The starting design is an antibody Fv directed at a response regulatory domain-containing protein from Spirochaetota.

Target sequence: MTKSYLYRKILIIEDDEIFLKPLVKFLTTNQFQVNIANNALTGIDLQDNIKFDIIITDLRMEGMSGAEAITKISAKYPDSKIIVVSGFVKEDEEFKQIKNNTQVCAVYEKPVDFNELLDKIKESL

Starting design: VH: QVQLQQWGAGLLKPSETLSLTCGVYGESFRGRIWSWVRQPPGKRLEWIGEIYGDGRTDYHPSLKSRVTISLDMSKNQFSLNLTSVTAADTAVYFCARVNIFLEFGSFPWGQGTLVTVSS VL: DIQMTQSPSFVSASVGDRVTITCRASQGIFNFLAWYQQKPGKAPKLVIYAASNLQSGVPSRFSGSGSGTEFTLTISSLQPEDFATYYCQHAVSYNSFGQGTKLEIK

Co-folded model of the target and the binder:
């Protein structure tokens, strides 16, 4: 590990377990501290208690949408960086809500190359 | 509430194939992660491998050449096959759910099946 | 691969005692550490997840702490049903279990 990203904190807001586990394993192997939430409200609660450097979120979730979560987090935590990873970005009305948000650093459609995602995380830090 | 029940033959001869099945009851099998763990008599728990609800697998490197974990979506079951068994494979075998929202803690567990490989 | 080492291997204690069991990871694992209780002939029972979170239905006398490479399980006042073997686990990689700590009645 030549450049230290040790202890840089990532929150993942995602309810798809079979997507989520490989991603957490990948990021943990790359020495990030990773927290997970399966819904937006839990994710916001975690952000209120732990200041995350990067937030990776889906747009489609039960309850509060990812777009609403992005709006709330970015308004309250202007230094946080947000990466969107979602299955149906181009058809999602929620994409329109967040496309001009300056804290949204990237938007990816699933499936995503984890090395590409890692490069973006490092750029955003 | 998810419950796991497991079954299969508990007595094998060397070189046979161990075959165990775990039935999943009470909730959907889809979208979840299921594992096999074993415990040789008097020794620590050993993770064997896991299967995702979409059929992807991940195995412990020391067992990878002999192990297969499979799904049967129509029966809501997953299975363990371990080929070319020896006395070293004698253990209690458990199925379990890997719960990522318990930070990969395993809950619930099946009841366990003792498999003895005779000489 | 991440190796998990527990200490002590064996604890002899009385009902009412406070017991602390330690688990060390060979490299940093943040909080991806679970504790299990196992009684003879039974499946392991999840007690603590994410290093410090108490699993539903587990008595509050159990607590976990630690982050990184050093973790502890504490039972604040032993009850007769607490005599068992305890295992730590790092589950992110290939599910590395510690070797266990057997807690026996004195």
């Amino acid at each position: 590990m030549t450049k230290s990203y040790l202890y840089r904190k990532i929150l993942i807001i995602e309810d798809d377990e079979i997507f989520l586990k490989p991603l957490v394993k990948f990021l943990t192997t790359n020495q990030f501290q990773v927290n997970i939430a399966n819904n937006a409200l839990t994710g916001i609660d975690l952000q209120d208690n732990i200041k995350f450097d990067i937030i990776i979120t889906d747009l489609r979730m039960e309850g509060m949408s990812g777009a609403e979560a992005i709006t709330k987090i970015s308004a309250k935590y202007p230094d946080s960086k947000i990466i969107v990873v979602s299955g149906f970005v181009k058809e999602d009305e929620e994409f329109k809500q967040i496309k001009n948000n300056t804290q949204v650093c990237a938007v990816y459609e699933k499936p995503v190359d984890f090395n590409e995602l890692l490069d973006k995380i490092k750029e955003s830090l | 509430q998810v419950q796991l029940q497991q079954w299969g033959a508990g007595l094998l001869k060397p070189s046979e194939t161990l075959s165990l099945t775990c039935g999943v009851y009470g909730e959907s099998f889809r979208g979840r992660i299921w594992s096999w763990v074993r415990q040789p008599p008097g020794k620590r728990l050993e993770w064997i491998g896991e299967i995702y609800g979409d059929g992807r697998t991940d195995y412990h490197p020391s067992l990878k050449s002999r192990v297969t974990i499979s799904l049967d979506m129509s029966k809501n079951q997953f299975s363990l096959n371990l080929t070319s068994v020896t006395a070293a494979d004698t253990a209690v075998y458990f199925c379990a759910r890997v719960n990522i929202f318990l930070e990969f803690g395993s809950f619930p567990w099946g009841q366990g099946t003792l498999v003895t490989v005779s000489s | 691969d991440i190796q998990m080492t527990q200490s002590p291997s064996f604890v002899s204690a009385s009902v009412g005692d406070r017991v602390t069991i330690t688990c060390r990871a060979s490299q940093g694992i943040f909080n991806f550490l679970a504790w299990y209780q196992q009684k003879p002939g039974k499946a392991p029972k999840l007690v603590i997840y994410a290093a410090s979170n108490l699993q539903s239905g587990v008595p509050s006398r159990f607590s976990g702490s630690g982050s990184g490479t050093e973790f502890t399980l504490t039972i604040s006042s032993l009850q007769p049903e607490d005599f068992a073997t305890y295992y730590c686990q790092h589950a992110v990689s290939y599910n590395s279990f510690g070797q266990g700590t057997k807690l026996e009645i004195k």

The structures and binding effects described here all come from computation, and none has been measured. Numbering is sequential along each chain, not by an antibody scheme.

The Fv sits across a target helix and a neighbouring strand. Heavy-chain Glu50, Asp58 and Arg97 form salt bridges with target Lys21, Lys25 and Glu17, respectively. Heavy-chain CDR-H2 covers target Ile18, CDR-H3 reaches from the helix to target Ile36 and Asn38, and light-chain Phe30 and Phe32 lie against the strand around target Val34. Each step edits the template, meaning the best design so far.

## Step 1: Three loops

Is binding preserved with heavy-chain Ile33Asn and light-chain Phe30Ser and Val92Tyr? No, it is predicted to fall sharply, and the template stays.

In the template, heavy-chain Ile33 rests on target Lys21, light-chain Phe30 on target Gln33, Val34 and Asn35, and light-chain Val92 on target Lys25. The variant cannot be placed reliably. Losing two hydrophobic side chains while enlarging a third may spoil the fit, but no single edit can be blamed.

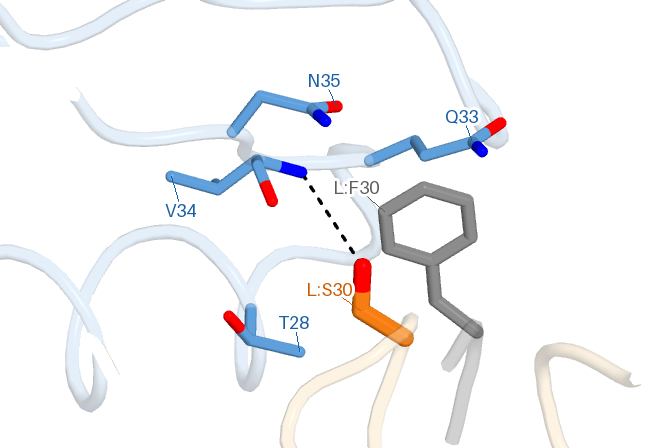
Light-chain Phe30Ser near target Gln33, Val34 and Asn35, with the old side chain gray, the new one orange and target residues blue. The close-ups each come from a single predicted structure, whose polar contacts are dashed; only those that persist from model to model count as bonds in the text.

## Step 2: Heavy-chain 32, 52 and 104

Is binding lost with heavy-chain Arg32Ser, Tyr52Val and Phe104Trp? Yes, predicted binding declines steeply, so the edits are dropped.

Heavy-chain Arg32 only grazes the target, whereas Tyr52 covers target Ile18 and Pro22, and heavy-chain Phe104 meets target Lys21 and Val24. No dependable pose emerges. Valine may cover too little, or tryptophan may crowd the helix.

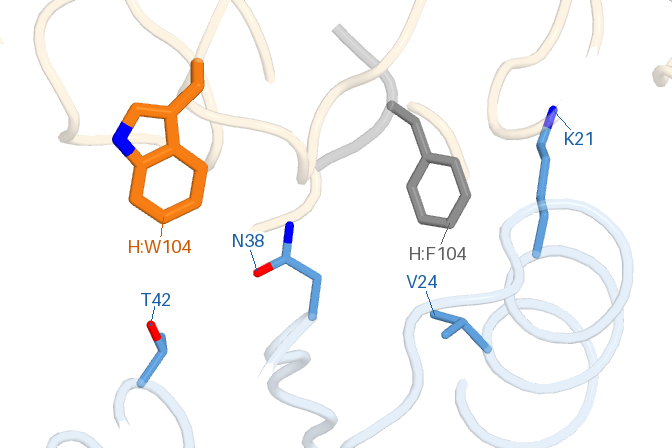
Heavy-chain Phe104Trp near target Lys21 and Val24, with the variant laid onto the earlier pose.

## Step 3: Heavy-chain 32 and 103

Are heavy-chain Arg32Lys and Glu103Tyr beneficial, detrimental or neutral? Beneficial, by prediction, and the pair enters the template.

Lysine, like arginine, merely brushes target Glu17 and Ile18. In CDR-H3, the glutamate only leaned on target Ile36. The tyrosine lies against target Asn35 and Ile36 and hydrogen bonds to Asn35 and the Ile36 backbone. Heavy-chain Phe101 also gains target Asp15 and Ala37. A ring with a polar tip plausibly suits this strand, although the two edits are not separated here.

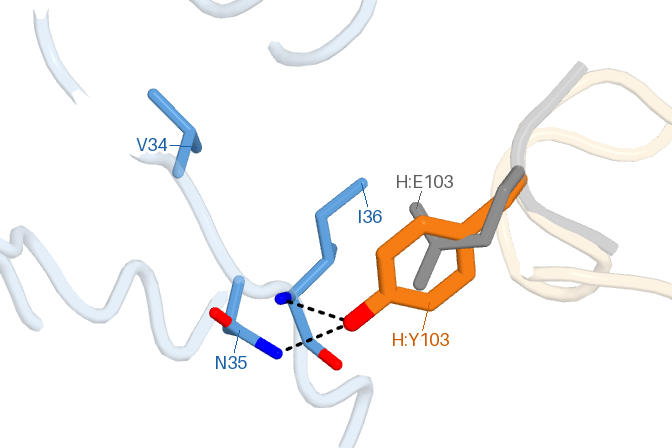
Heavy-chain Glu103Tyr beside target Val34, Asn35 and Ile36.

## Step 4: Heavy-chain 53

Could you say whether heavy-chain Gly53Arg is favourable? No, it is predicted to be strongly unfavourable, and it is discarded.

The CDR-H2 glycine hardly meets target Ile18. Arginine presses against that residue and forms a salt bridge with target Asp16, so the contacts do not explain the loss. Perhaps the loop needs a backbone shape that glycine adopts most easily.

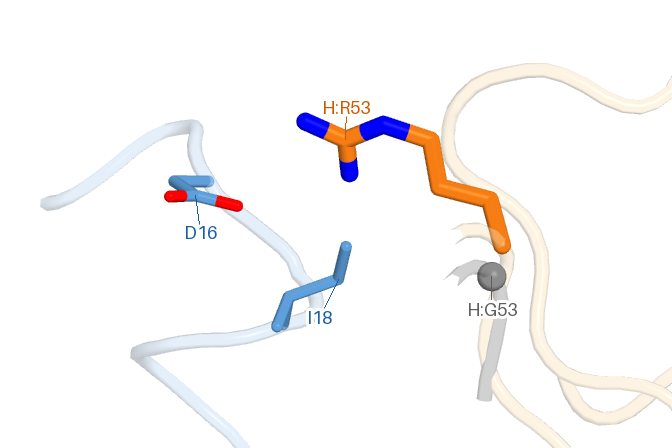
Heavy-chain Gly53Arg with target Asp16 and Ile18.

## Step 5: Heavy-chain 99 and 100

Does binding survive heavy-chain Asn99Asp and Ile100Met? It is reduced in the prediction, and the template is unchanged.

Isoleucine contacts target Glu17, Leu20, Lys21 and Ile36. Methionine trades the last two for Asp15 and Asn38 and adds a backbone hydrogen bond to Glu17. The aspartate, replacing an asparagine that scarcely reached Glu17, brings a like charge close to it, and heavy-chain Arg97 loses its salt bridge there. Repulsion is a plausible cause.

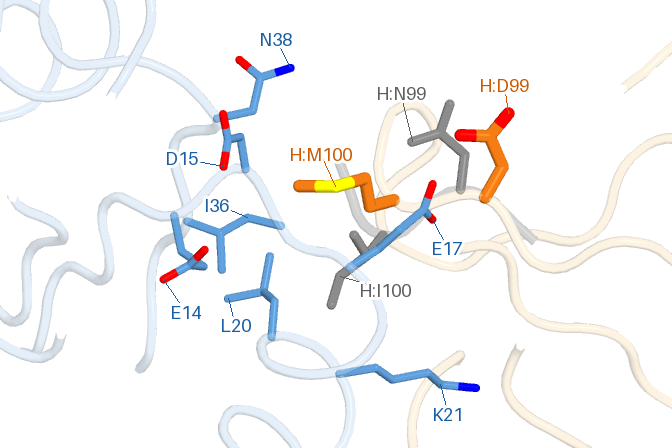
Heavy-chain Ile100Met and Asn99Asp near target Asp15, Glu17, Leu20 and Lys21.

## Step 6: Heavy-chain 52 and 104

Do heavy-chain Tyr52Phe and Phe104Asp cost binding? Yes, the computed loss is large, and neither is kept.

The template's tyrosine lies on target Ile18 and Lys21, and its phenylalanine on target Lys21 and Val24. The variant has no trustworthy pose. A charge beside hydrophobic Val24 could be costly, but the missing tyrosine hydroxyl may also matter.

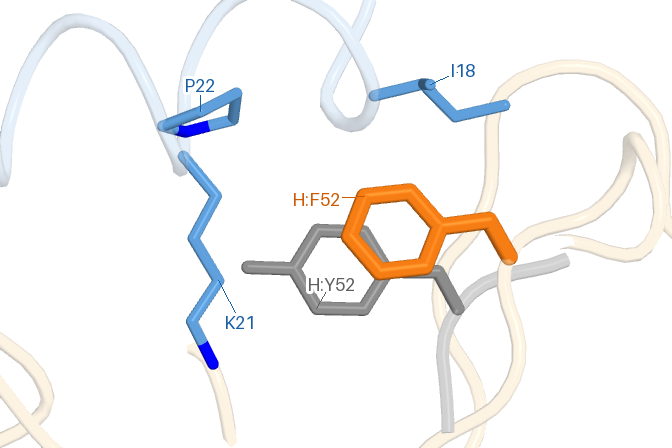
Heavy-chain Tyr52Phe with target Ile18, Lys21 and Pro22.

## Step 7: Heavy-chain 101 and 104

Which word fits heavy-chain Phe101Lys with Phe104Gly: beneficial, detrimental or neutral? Neutral, as modelled, so the template stands.

Heavy-chain Phe101 spans target Asp15, Glu17, Leu20, Ile36, Ala37 and Asn38, of which lysine keeps only Glu17 and Asn38. Glycine gives up the contacts with target Lys21 and Val24, which heavy-chain Val98 and light-chain Val92 respectively pick up. Heavy-chain Tyr103 loses its hydrogen bond to target Asn35. Either both edits are mild or their effects cancel.

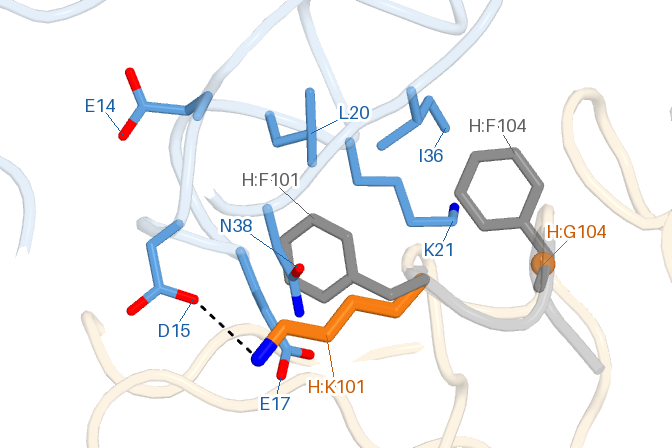
Heavy-chain Phe101Lys and Phe104Gly near target Glu17, Lys21 and Asn38.

## Step 8: Heavy-chain 53, 99 and 101

Would you call heavy-chain Gly53Pro, Asn99Asp and Phe101Leu favourable? No, they are expected to weaken binding greatly and are set aside.

The glycine and asparagine have little contact to lose, while the phenylalanine covers a broad patch around target Leu20. The variant's placement is uncertain. Proline may distort CDR-H2, aspartate may repel target Glu17, and leucine offers less surface, but these effects cannot be untangled.

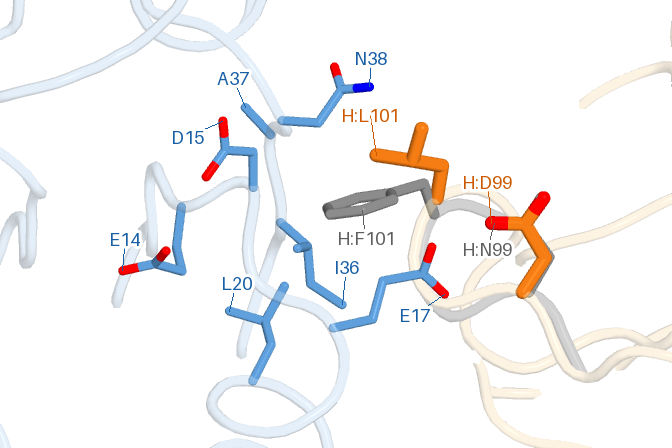
Heavy-chain Phe101Leu and Asn99Asp near target Glu17, Leu20 and Asn38, with the variant laid onto the earlier pose.

## Step 9: Heavy-chain 54

Is binding maintained with heavy-chain Asp54Ser? No, predicted binding is reduced, and aspartate stays.

The CDR-H2 aspartate rests against target Ile18, which the shorter serine only skims. That lost cover may explain the decline.

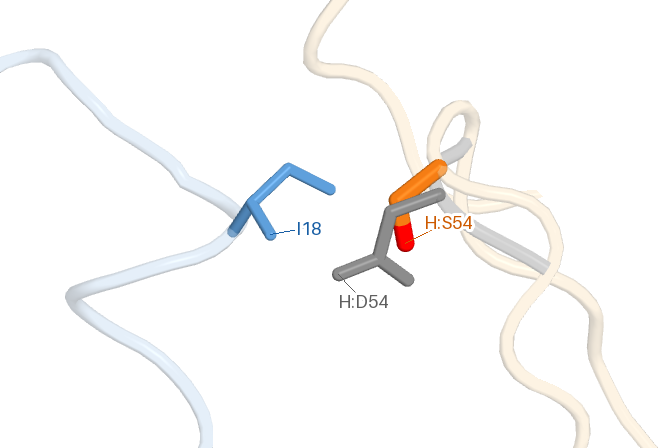
Heavy-chain Asp54Ser beside target Ile18.

## Step 10: CDR-H3 and CDR-L3

Does binding suffer with heavy-chain Asn99Phe and Tyr103Phe plus light-chain Val92Ile? Yes, it declines in the model, and the template holds.

Heavy-chain Phe99 stays as marginal to target Glu17 as asparagine was. Light-chain Ile92 shifts from the valine's partner, target Lys25, to Val24 and Thr28. Heavy-chain Phe103 still touches target Ile36 but loses Asn35 and the hydrogen bonds, making the missing hydroxyl a likely contributor.

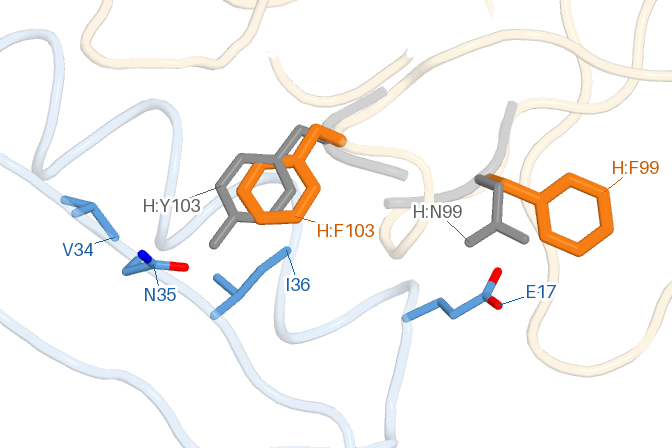
Heavy-chain Tyr103Phe and Asn99Phe with target Glu17, Asn35 and Ile36.

## Step 11: Heavy-chain 103

Is heavy-chain Tyr103Val beneficial, detrimental or neutral? The prediction is detrimental, so tyrosine remains.

Valine keeps contact with target Ile36 but loses Asn35 and the hydrogen bonds, while heavy-chain Phe101 loses target Asp15 and Glu17. This lone edit shows that the position matters. Glutamate, phenylalanine and valine all touch Ile36, so tyrosine's advantage probably lies in reaching the strand's polar groups.

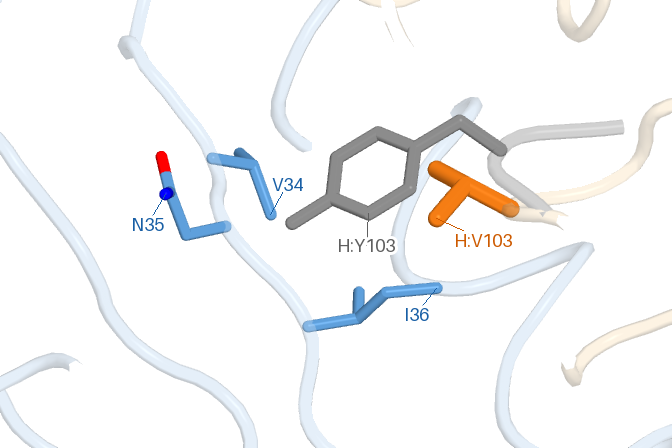
Heavy-chain Tyr103Val beside target Val34, Asn35 and Ile36.

## Step 12: Heavy-chain 31 and 100, light-chain 92

Might heavy-chain Gly31Lys and Ile100Met with light-chain Val92Ile be favourable? Yes, binding is predicted to improve, and all three join the template.

In CDR-H1, the glycine was only glancingly near the target. Lysine lies against target Asp16, and its backbone hydrogen bonds with that of target Glu17. A positive side chain may suit this acidic patch, though no salt bridge appears. Methionine exchanges target Ile36 for Val24 and adds a backbone hydrogen bond to Glu17. Light-chain Ile92 keeps target Lys25 and adds Thr28. The last two edits also appeared in weaker combinations, so the credit belongs to the set.

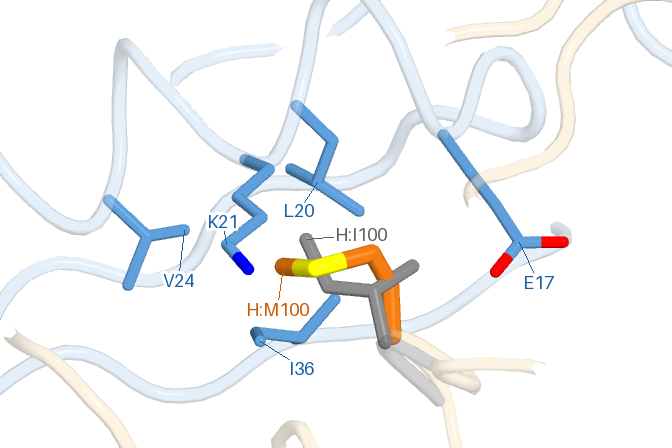
Heavy-chain Ile100Met among target Glu17, Leu20, Lys21, Val24 and Ile36.

## Step 13: Heavy-chain 50

Is binding preserved with heavy-chain Glu50Gln? No, it is predicted to drop a long way, and glutamate is retained.

The glutamate's salt bridge with target Lys21 becomes a neutral hydrogen bond. The two side chains are nearly the same shape, so the charge is probably what counts.

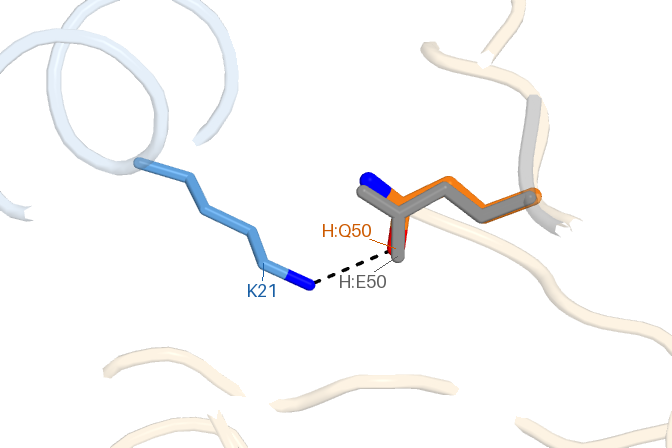
Heavy-chain Glu50Gln facing target Lys21.

## Step 14: Heavy-chain 104

Is binding lost with heavy-chain Phe104Gly? No, the prediction shows a gain, and this becomes the template.

The ring lay on target Lys21 and Val24, and glycine makes no lasting contact. However, light-chain Ala91 gains a backbone hydrogen bond to target Lys21, light-chain Ile92 reaches target Val24, and light-chain Phe32 reaches target Val34, while light-chain Phe30 loses some contacts. Removing the ring seems to let the light chain settle differently against the helix. In step 7, Phe101Lys may have masked this benefit, though the template also differed.

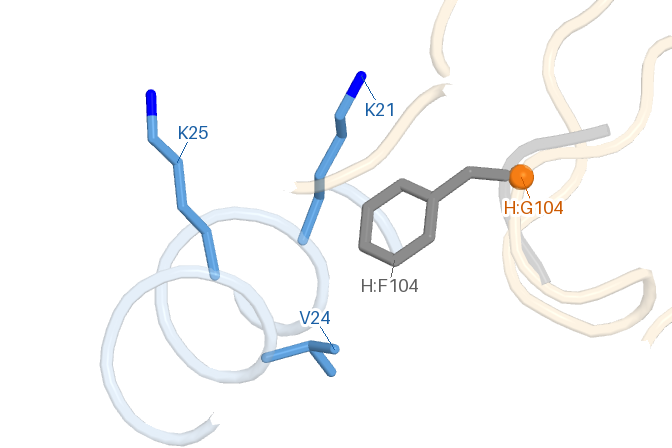
Heavy-chain Phe104Gly near target Lys21, Val24 and Lys25.

## Step 15: Heavy-chain 98 and light-chain 93

Are heavy-chain Val98Leu and light-chain Ser93Gly beneficial, detrimental or neutral? Strongly detrimental, by prediction, and both are left out.

The valine only brushes target Glu17, and the serine target Lys25 and Thr28. Neither replacement holds a stable contact. Heavy-chain Arg56 and Met100 lose their hydrogen bonds to target Ile18 and Glu17, although heavy-chain Ile33 gains one to Glu17. The harm may be indirect, through altered loop shapes.

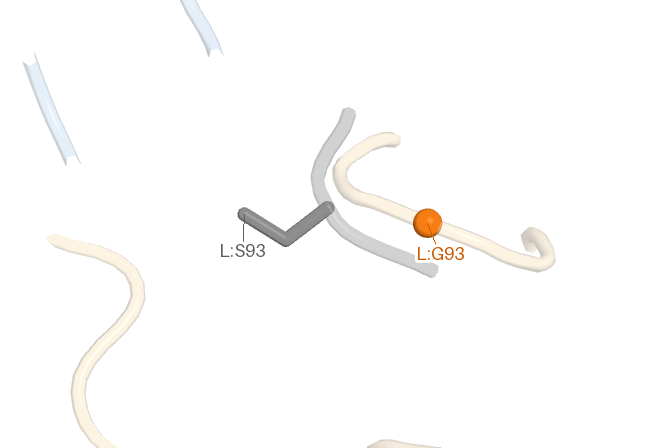
Light-chain Ser93Gly, with the old binder laid onto the new pose and no target residue close enough to draw.

## What the target wants

The best design comes from step 14 and is predicted to bind far better than the start, with a confidently modelled interface. It carries heavy-chain Gly31Lys, Arg32Lys, Ile100Met, Glu103Tyr and Phe104Gly, plus light-chain Val92Ile.

Final design: VH: QVQLQQWGAGLLKPSETLSLTCGVYGESFRKKIWSWVRQPPGKRLEWIGEIYGDGRTDYHPSLKSRVTISLDMSKNQFSLNLTSVTAADTAVYFCARVNMFLYGGSFPWGQGTLVTVSS VL: DIQMTQSPSFVSASVGDRVTITCRASQGIFNFLAWYQQKPGKAPKLVIYAASNLQSGVPSRFSGSGSGTEFTLTISSLQPEDFATYYCQHAISYNSFGQGTKLEIK

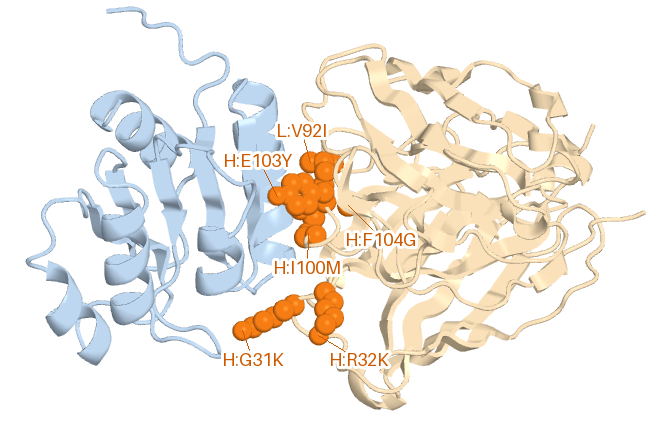
The whole final complex, with the target pale blue, the binder pale orange and side chains that differ from the start as orange spheres.

Single edits give the firmest guidance. The predictions favor a negative charge at heavy-chain 50 for target Lys21, tyrosine at heavy-chain 103 for target Asn35 and Ile36, and aspartate over serine at heavy-chain 54 for target Ile18. They also favor glycine over arginine at heavy-chain 53 and over phenylalanine at heavy-chain 104.

Less directly, they favor heavy-chain Lys31 and Arg97 at target Asp16 and Glu17, heavy-chain Tyr52 over target Ile18, and hydrophobic cover from heavy-chain Ile33, Met100 and Phe101 and light-chain Phe30, Phe32 and Ile92. They argue against an acid at heavy-chain 99 and suggest care with loop residues that hardly touch the target, since even an added salt bridge can accompany weaker predicted binding.